Interviewer: How does a small helical protein grip a surface where exposed aromatic rings lie among acidic and basic side chains? That is the problem at this site, made mostly of loops, on a phage N-6-adenine-methyltransferase from Enterobacteriaceae.

The target sequence is: MSDYGGSTTPKNERDCWQTPIEIFNALDLEFGFWLDAAASETNALCAHYLTEMDDSLSSEWASFGAIWCNPPYSDIGPWVEKAAEQCRKQTQPVVMLLPADISTGWFSSALESADELRMITGGRIQFVPASITGKRQSNPKGSVLFIWRPFIKPRHIITSVSLAELKRIGTLEAA

The starting minibinder, 63 residues long, is: MKKKEMKKLERMFKQLVKEVVIFIEDVEDDDDDDDDDEDNKETLEEMLEQLLSLYEMYEKVKK

Designer: Every structure and binding effect we discuss is computed, not measured. The binder has two helices joined by an acidic loop. Its first helix runs from target Asp28 to target Ile152, while its second faces target Phe64, Thr91 and Phe151. Each step changes the baseline, meaning the best design so far.

Interviewer: We begin with Lys8→Val/Ile22→Asn/Glu46→Leu, across both helices. What happens?

Designer: The set is predicted to be deleterious. Valine loses the lysine's salt bridge to target Asp28 and its hydrogen bond to the Phe33 backbone. Binder Asn22 keeps target Ile152 but leaves Arg149, and binder Leu46 cannot hydrogen-bond to target Thr91. Any of these losses could matter.

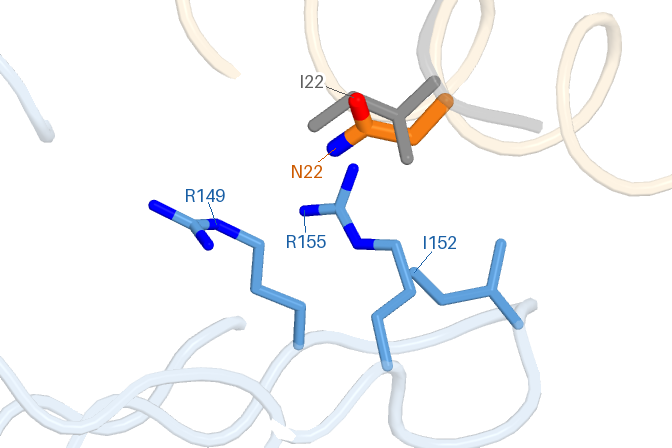
Ile22→Asn near target Arg149, Ile152 and Arg155, with the old side chain gray, the new one orange and target residues blue. The close-ups each come from a single predicted structure, whose polar contacts are dashed; the text follows the consensus of the predictions, so the two can differ.

Interviewer: What about Lys7→Ala/Lys18→Glu in the first helix, with Met57→Phe in the second?

Designer: That is predicted to be strongly deleterious. In the baseline, binder Lys7 grazes target Glu173, Lys18 pairs with target Glu30, and Met57 rests on target Phe64. The variant has no reliable placement, so repulsion between the new glutamate and Glu30 is only a guess.

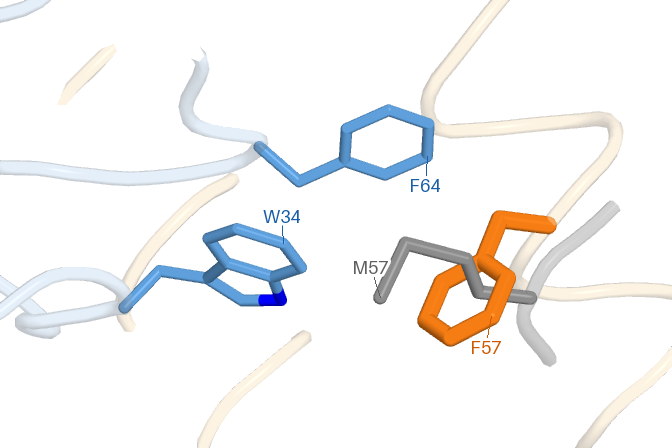
Met57→Phe beside target Trp34 and Phe64.

Interviewer: And Arg11→Gln/Phe23→Met/Asp26→Gly, all along the first helix?

Designer: Here too the prediction is strongly deleterious. The changes remove an arginine bridging target Asp28 and Glu173, a ring against target Phe151 and Ile152, and an aspartate touching Ile152. Glycine may also loosen the helix, but the modelled complex is too uncertain to show new contacts.

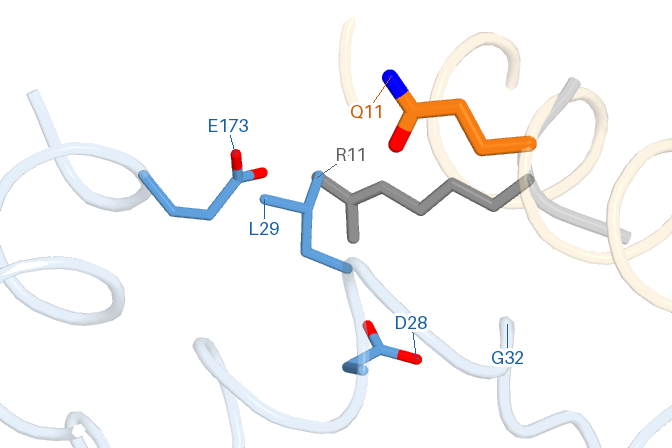
Arg11→Gln, overlaid on the baseline pose, near target Asp28, Leu29 and Glu173.

Interviewer: What does Asp35→Glu do in the binder's loop?

Designer: It is predicted to be neutral. The charge is conserved, and neither side chain makes lasting contact with the target. The starting design remains the baseline.

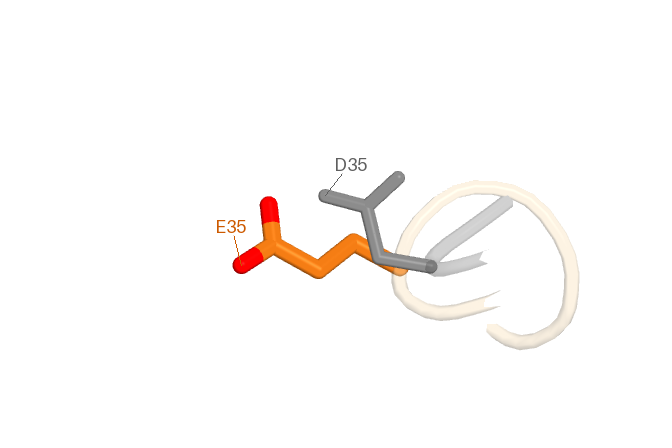
Asp35→Glu, with no target residue near enough to draw.

Interviewer: How about Asp26→Gln, late in the first helix?

Designer: This change is predicted to be beneficial, and it carries forward. Aspartate simply lies against target Ile152. Glutamine keeps that contact, reaches target Lys153 and hydrogen-bonds to its backbone. The extra length and the amide probably suit this stretch of loop.

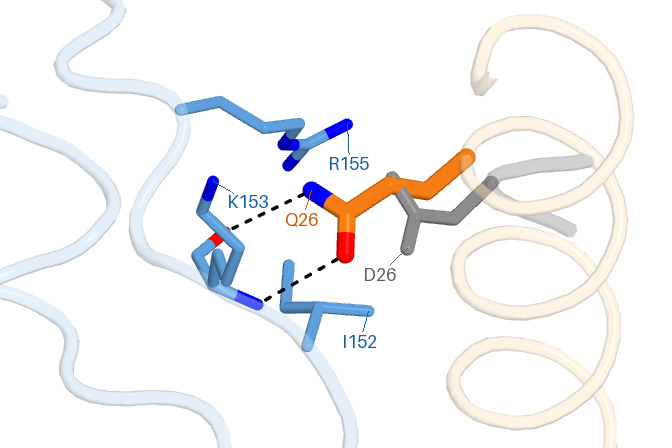
Asp26→Gln beside target Ile152, Lys153 and Arg155.

Interviewer: Next is Gln15→Ser in the first helix, with Gln50→Arg/Met57→Leu in the second.

Designer: Together they are predicted to be beneficial, and all join the baseline. Binder Ser15 gives up target Pro93 but hydrogen-bonds to the Phe31 backbone. Binder Arg50 lies along target Thr91 and still bonds to it, though no longer to its backbone. Binder Leu57 stays on target Phe64, now joined by binder Leu54. No single change can take the credit.

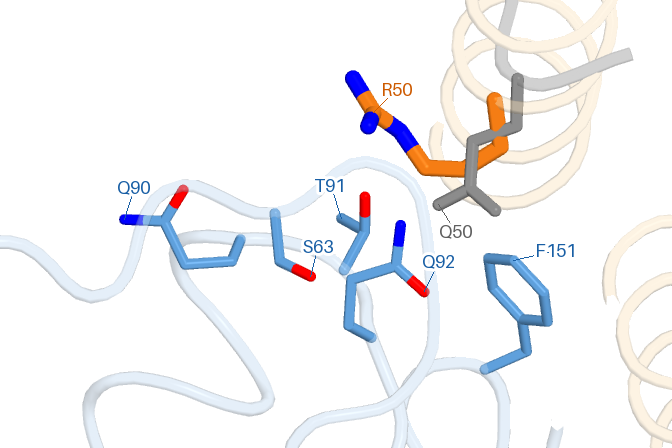
Gln50→Arg near target Gln90, Thr91 and Gln92.

Interviewer: From there, what comes of Arg11→Leu/Ile22→Asp/Met47→Ile, spanning both helices?

Designer: The predicted effect is neutral, so the baseline stands. Leucine touches target Asp28 and Leu29 but forfeits the arginine's salt bridges. Binder Asp22 trades packing on target Arg149 for a salt bridge to Arg155, which may compensate. Binder Ile47 keeps the methionine's contact with target Phe151.

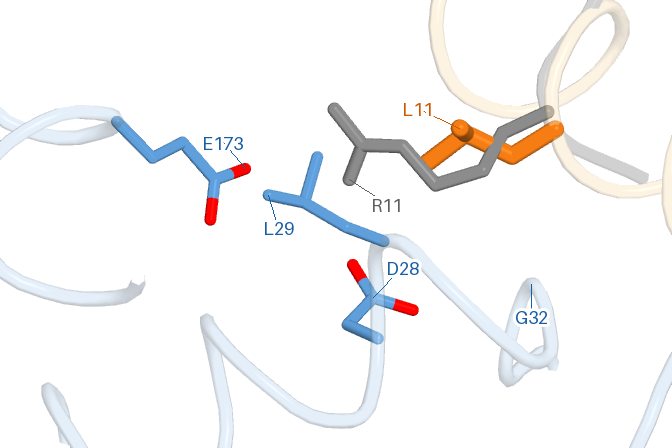
Arg11→Leu facing target Asp28, Leu29 and Glu173.

Interviewer: And Lys8→Val/Ile22→Asp/Gln26→Asn, in the first helix?

Designer: That combination is predicted to be strongly deleterious. Valine again drops the bonds to target Asp28 and Phe33, and the shorter asparagine misses target Lys153. This time binder Asp22 finds no steady partner, while binder Glu19 loses target Arg149. Weakening both ends of the helix's contact surface may unseat its middle.

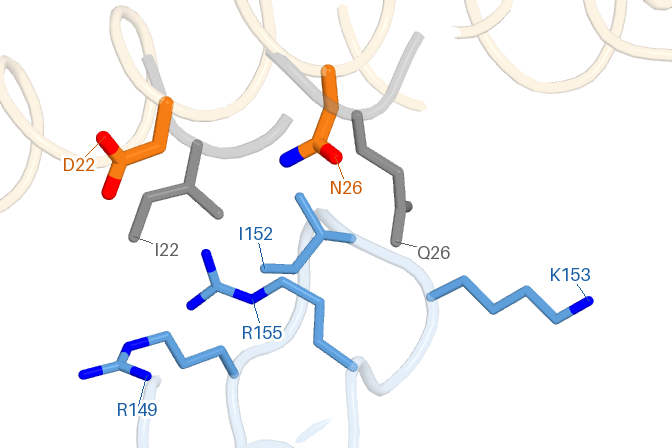
Gln26→Asn/Ile22→Asp near target Arg149, Ile152, Lys153 and Arg155.

Interviewer: What about Glu19→Asp in the first helix, plus Ser53→Arg/Lys62→Gln in the second?

Designer: They come out neutral in the prediction and are not kept. The shorter acid loses target Pro93 and the Arg149 salt bridge, lying against Pro150 and Phe151. Binder Arg53 stays on target Phe64 and adds a hydrogen bond to Thr91, perhaps offsetting that. Position 62 has no stable contact either way.

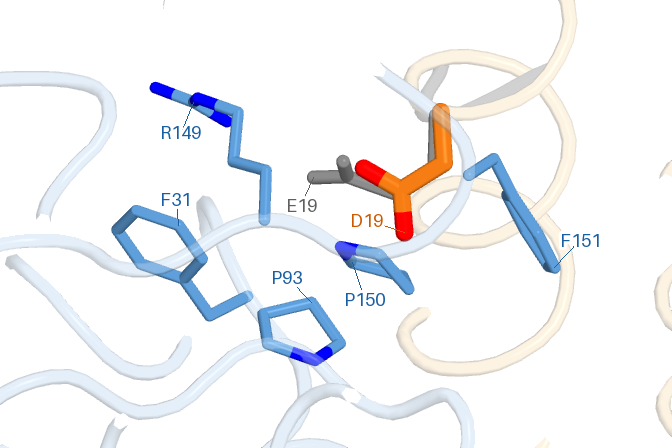
Glu19→Asp among target Pro93, Arg149, Pro150 and Phe151.

Interviewer: How does Met12→Ile/Phe23→Tyr/Leu54→Glu fare?

Designer: It is predicted to be strongly deleterious. In the first helix, Ile12 keeps target Trp34 but loses Phe64, while Tyr23 keeps target Phe151 and adds Ile152. In the second, Glu54 only brushes target Phe64, and binder Ser53 and Leu57 leave that ring too. A charge in this nonpolar cluster is the likeliest cause, though it is not isolated.

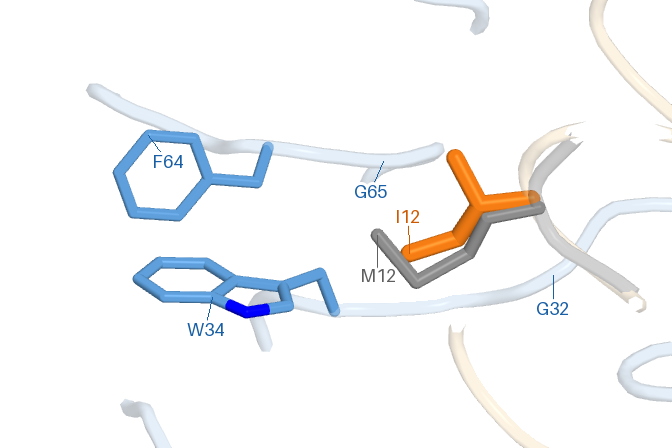
Met12→Ile beside target Gly32, Trp34, Phe64 and Gly65.

Interviewer: What does the loop change Asp35→Glu do on this baseline?

Designer: Once more it is predicted to be neutral, and it is left out. Neither acid settles against the target.

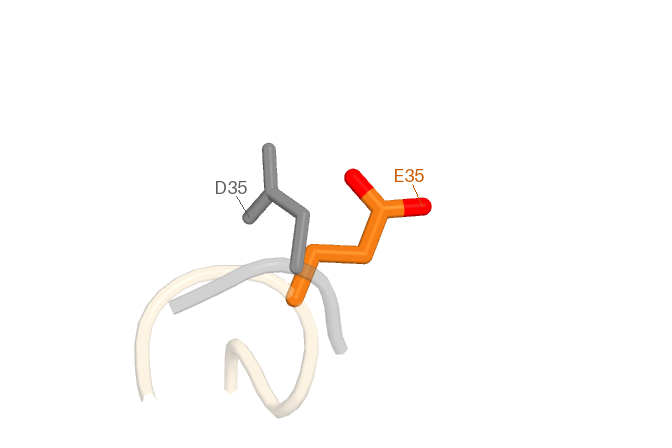
Asp35→Glu, with no target residue in drawing range.

Interviewer: And Arg50→Phe alone, in the second helix?

Designer: The prediction is deleterious. The ring meets target Gln92 and Phe151 but abandons the arginine's packing and hydrogen bond with target Thr91. Since this change stands alone, it suggests that a polar link to Thr91 is worth more than the new aromatic contact.

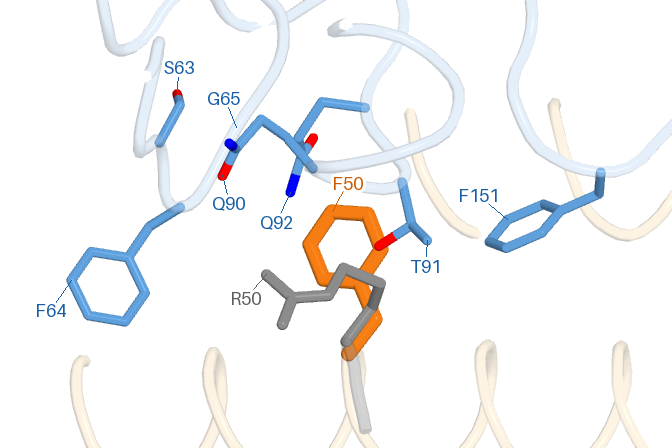
Arg50→Phe near target Thr91, Gln92 and Phe151.

Interviewer: Back in the first helix, what of Val20→Gly/Ile22→Phe/Gln26→Leu?

Designer: This step is predicted to be strongly deleterious. Beforehand, binder Val20 skims target Phe151, Ile22 sits on target Arg149 and Ile152, and Gln26 bonds to target Lys153. Afterwards no dependable arrangement emerges. Leucine cannot make that hydrogen bond and glycine tends to destabilize helices, but the cause stays open.

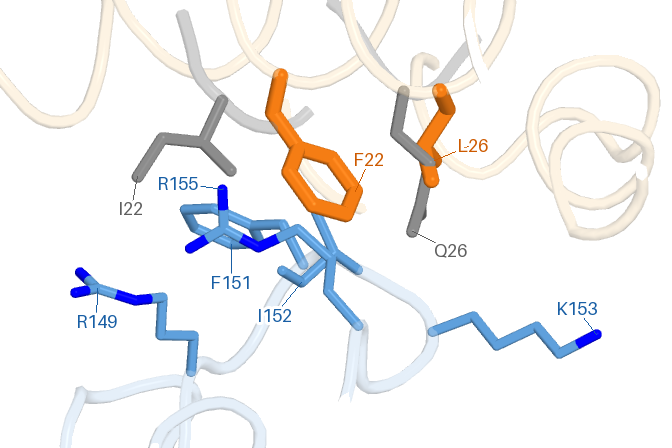
Ile22→Phe/Gln26→Leu, overlaid on the baseline pose, near target Arg149, Ile152 and Lys153.

Interviewer: What happens with Met12→Ile/Leu51→Phe/Ser53→Arg, across both helices?

Designer: The trio is predicted to be neutral and is not adopted. Isoleucine again loses target Phe64 while holding Gly32, Trp34 and Gly65. Arginine takes over the serine's contact with Phe64, and position 51 stays off the interface. So Ile12 by itself probably does not explain the earlier large setback.

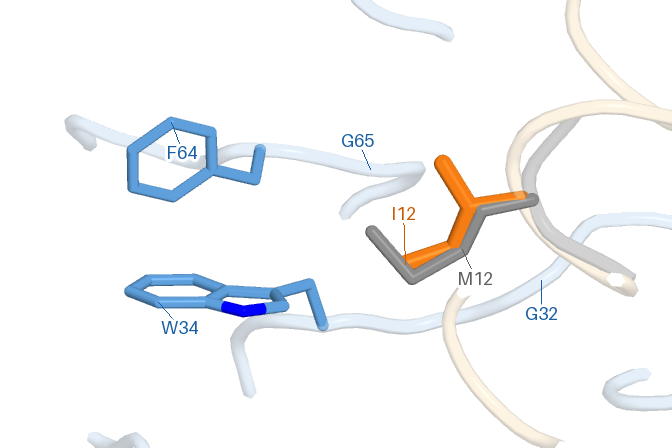
Met12→Ile with target Gly32, Trp34, Phe64 and Gly65.

Interviewer: And Arg11→Thr/Glu19→Ala/Met47→Glu?

Designer: A strongly deleterious effect is predicted. Binder Thr11 touches target Phe31 and Gly32 instead of bridging Asp28 and Glu173. Binder Ala19 meets only target Pro150, losing the Arg149 salt bridge. On the second helix, Glu47 puts a charge against target Phe151, where methionine offers a nonpolar surface. These costs may add up.

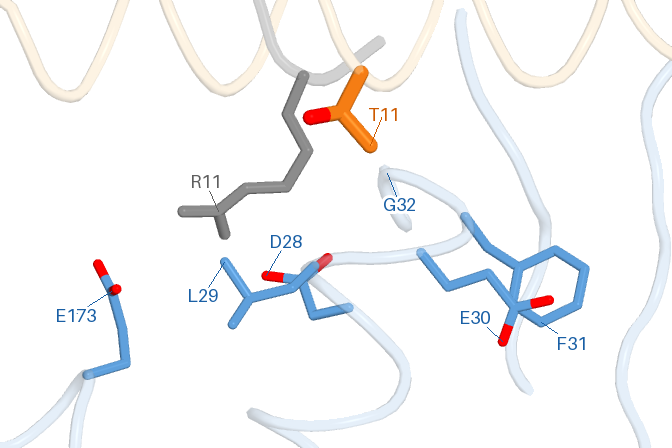
Arg11→Thr near target Asp28, Phe31, Gly32 and Glu173.

Interviewer: What about Met47→Ile by itself?

Designer: That is predicted to be neutral, so methionine stays. Both side chains rest on target Phe151, and binder Ile22 picks up target Arg155 in the variant. Either nonpolar residue seems adequate beside the ring.

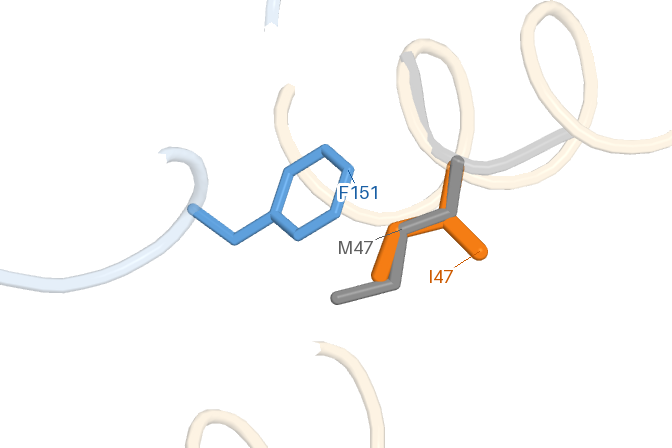
Met47→Ile beside target Phe151.

Interviewer: How does Lys7→Tyr/Arg11→Met/Arg50→Met compare?

Designer: It is predicted to be deleterious. The first helix loses salt bridges from Lys7 to target Glu173 and from Arg11 to target Asp28 and Glu173, leaving a glancing tyrosine and a methionine against Asp28 and Leu29. Binder Met50 touches target Thr91 and Phe151 without the hydrogen bond. Packing apparently fails to repay these combined polar losses.

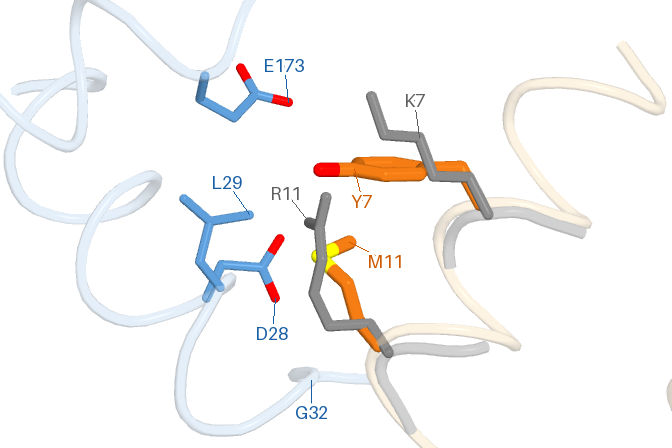
Arg11→Met/Lys7→Tyr facing target Asp28, Leu29 and Glu173.

Interviewer: And Lys18→Met/Glu19→Asp/Leu57→Phe, across both helices?

Designer: Those changes are also predicted to be deleterious. Methionine loses the lysine's faint contact with target Glu30, and aspartate again falls short of target Arg149. Binder Phe57 stays on target Phe64, but binder Leu54 leaves it and Arg50 leaves target Thr91. Similar losses accompany Asp19 in a neutral step, so the contacts do not fully explain this result.

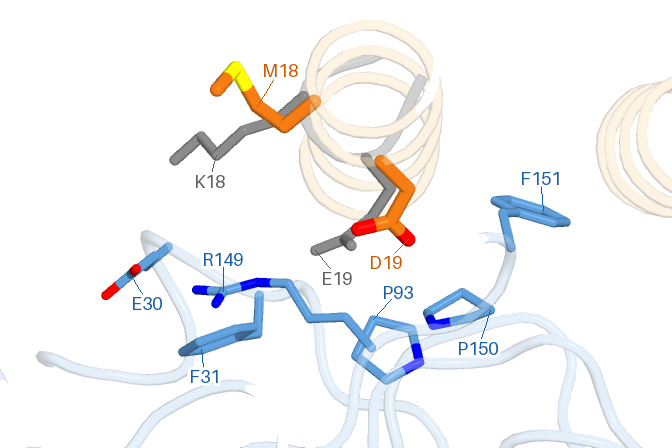
Glu19→Asp/Lys18→Met near target Glu30, Arg149 and Phe151.

Interviewer: What of Lys18→Leu/Val20→Phe/Phe23→Tyr, in the first helix?

Designer: The step is predicted to be neutral, leaving the baseline in place. Binder Phe20 lies more fully on target Phe151 than valine does, and Tyr23 adds target Ile152. Meanwhile binder Leu18 misses target Glu30, and Leu54 slips off target Phe64. The added aromatic packing brings no evident net gain.

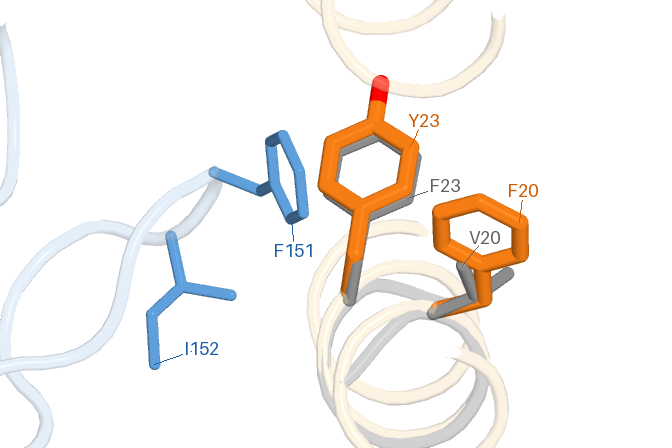
Phe23→Tyr/Val20→Phe beside target Phe151 and Ile152.

Interviewer: Which design comes out best overall?

Designer: The one carrying Gln15→Ser/Asp26→Gln/Gln50→Arg/Met57→Leu. It is predicted to improve on the start, and its interface is modelled with confidence.

Its sequence is: MKKKEMKKLERMFKSLVKEVVIFIEQVEDDDDDDDDDEDNKETLEEMLERLLSLYELYEKVKK

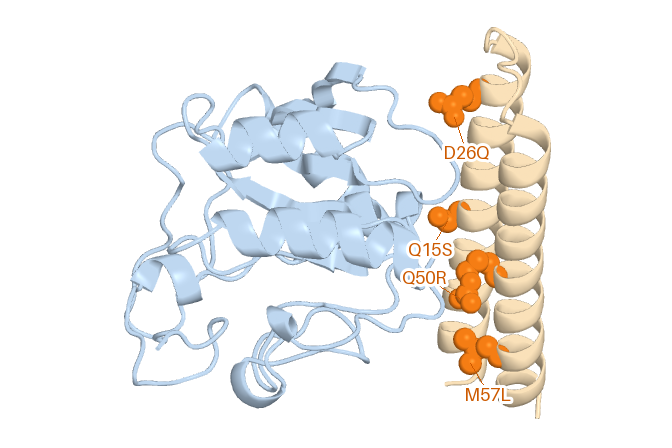
The whole final complex, with the target pale blue, the binder pale orange and side chains that differ from the start as orange spheres.

Interviewer: So what does this target want from a binder?

Designer: The predictions favor nonpolar cover for its exposed rings, bordered by polar links. Binder Met12, Leu54 and Leu57 gather around target Phe64, while binder Leu16, Phe23 and Met47 cover target Phe151. Isoleucine serves at 47, and both isoleucine at 12 and tyrosine at 23 appear tolerable in some combinations.

Around those clusters, the favored design sets positive side chains at 7, 8 and 11 against target Asp28 and Glu173, and a glutamate at 19 long enough to reach target Arg149. Some of these salt bridges can go when other contacts appear. Binder Ser15 bonds to the target Phe31 backbone, and binder Ile22 rests on target Arg149 and Ile152. The clearest evidence, from single changes, favors glutamine over aspartate at 26, reaching the target Lys153 backbone, and arginine over phenylalanine at 50, bonding to target Thr91.

The predictions disfavor stripping several polar links at once. They also caution against valine at 8, acids at 47 or 54, phenylalanine at 57 and glycine in the first helix, though each of those appears only alongside other changes.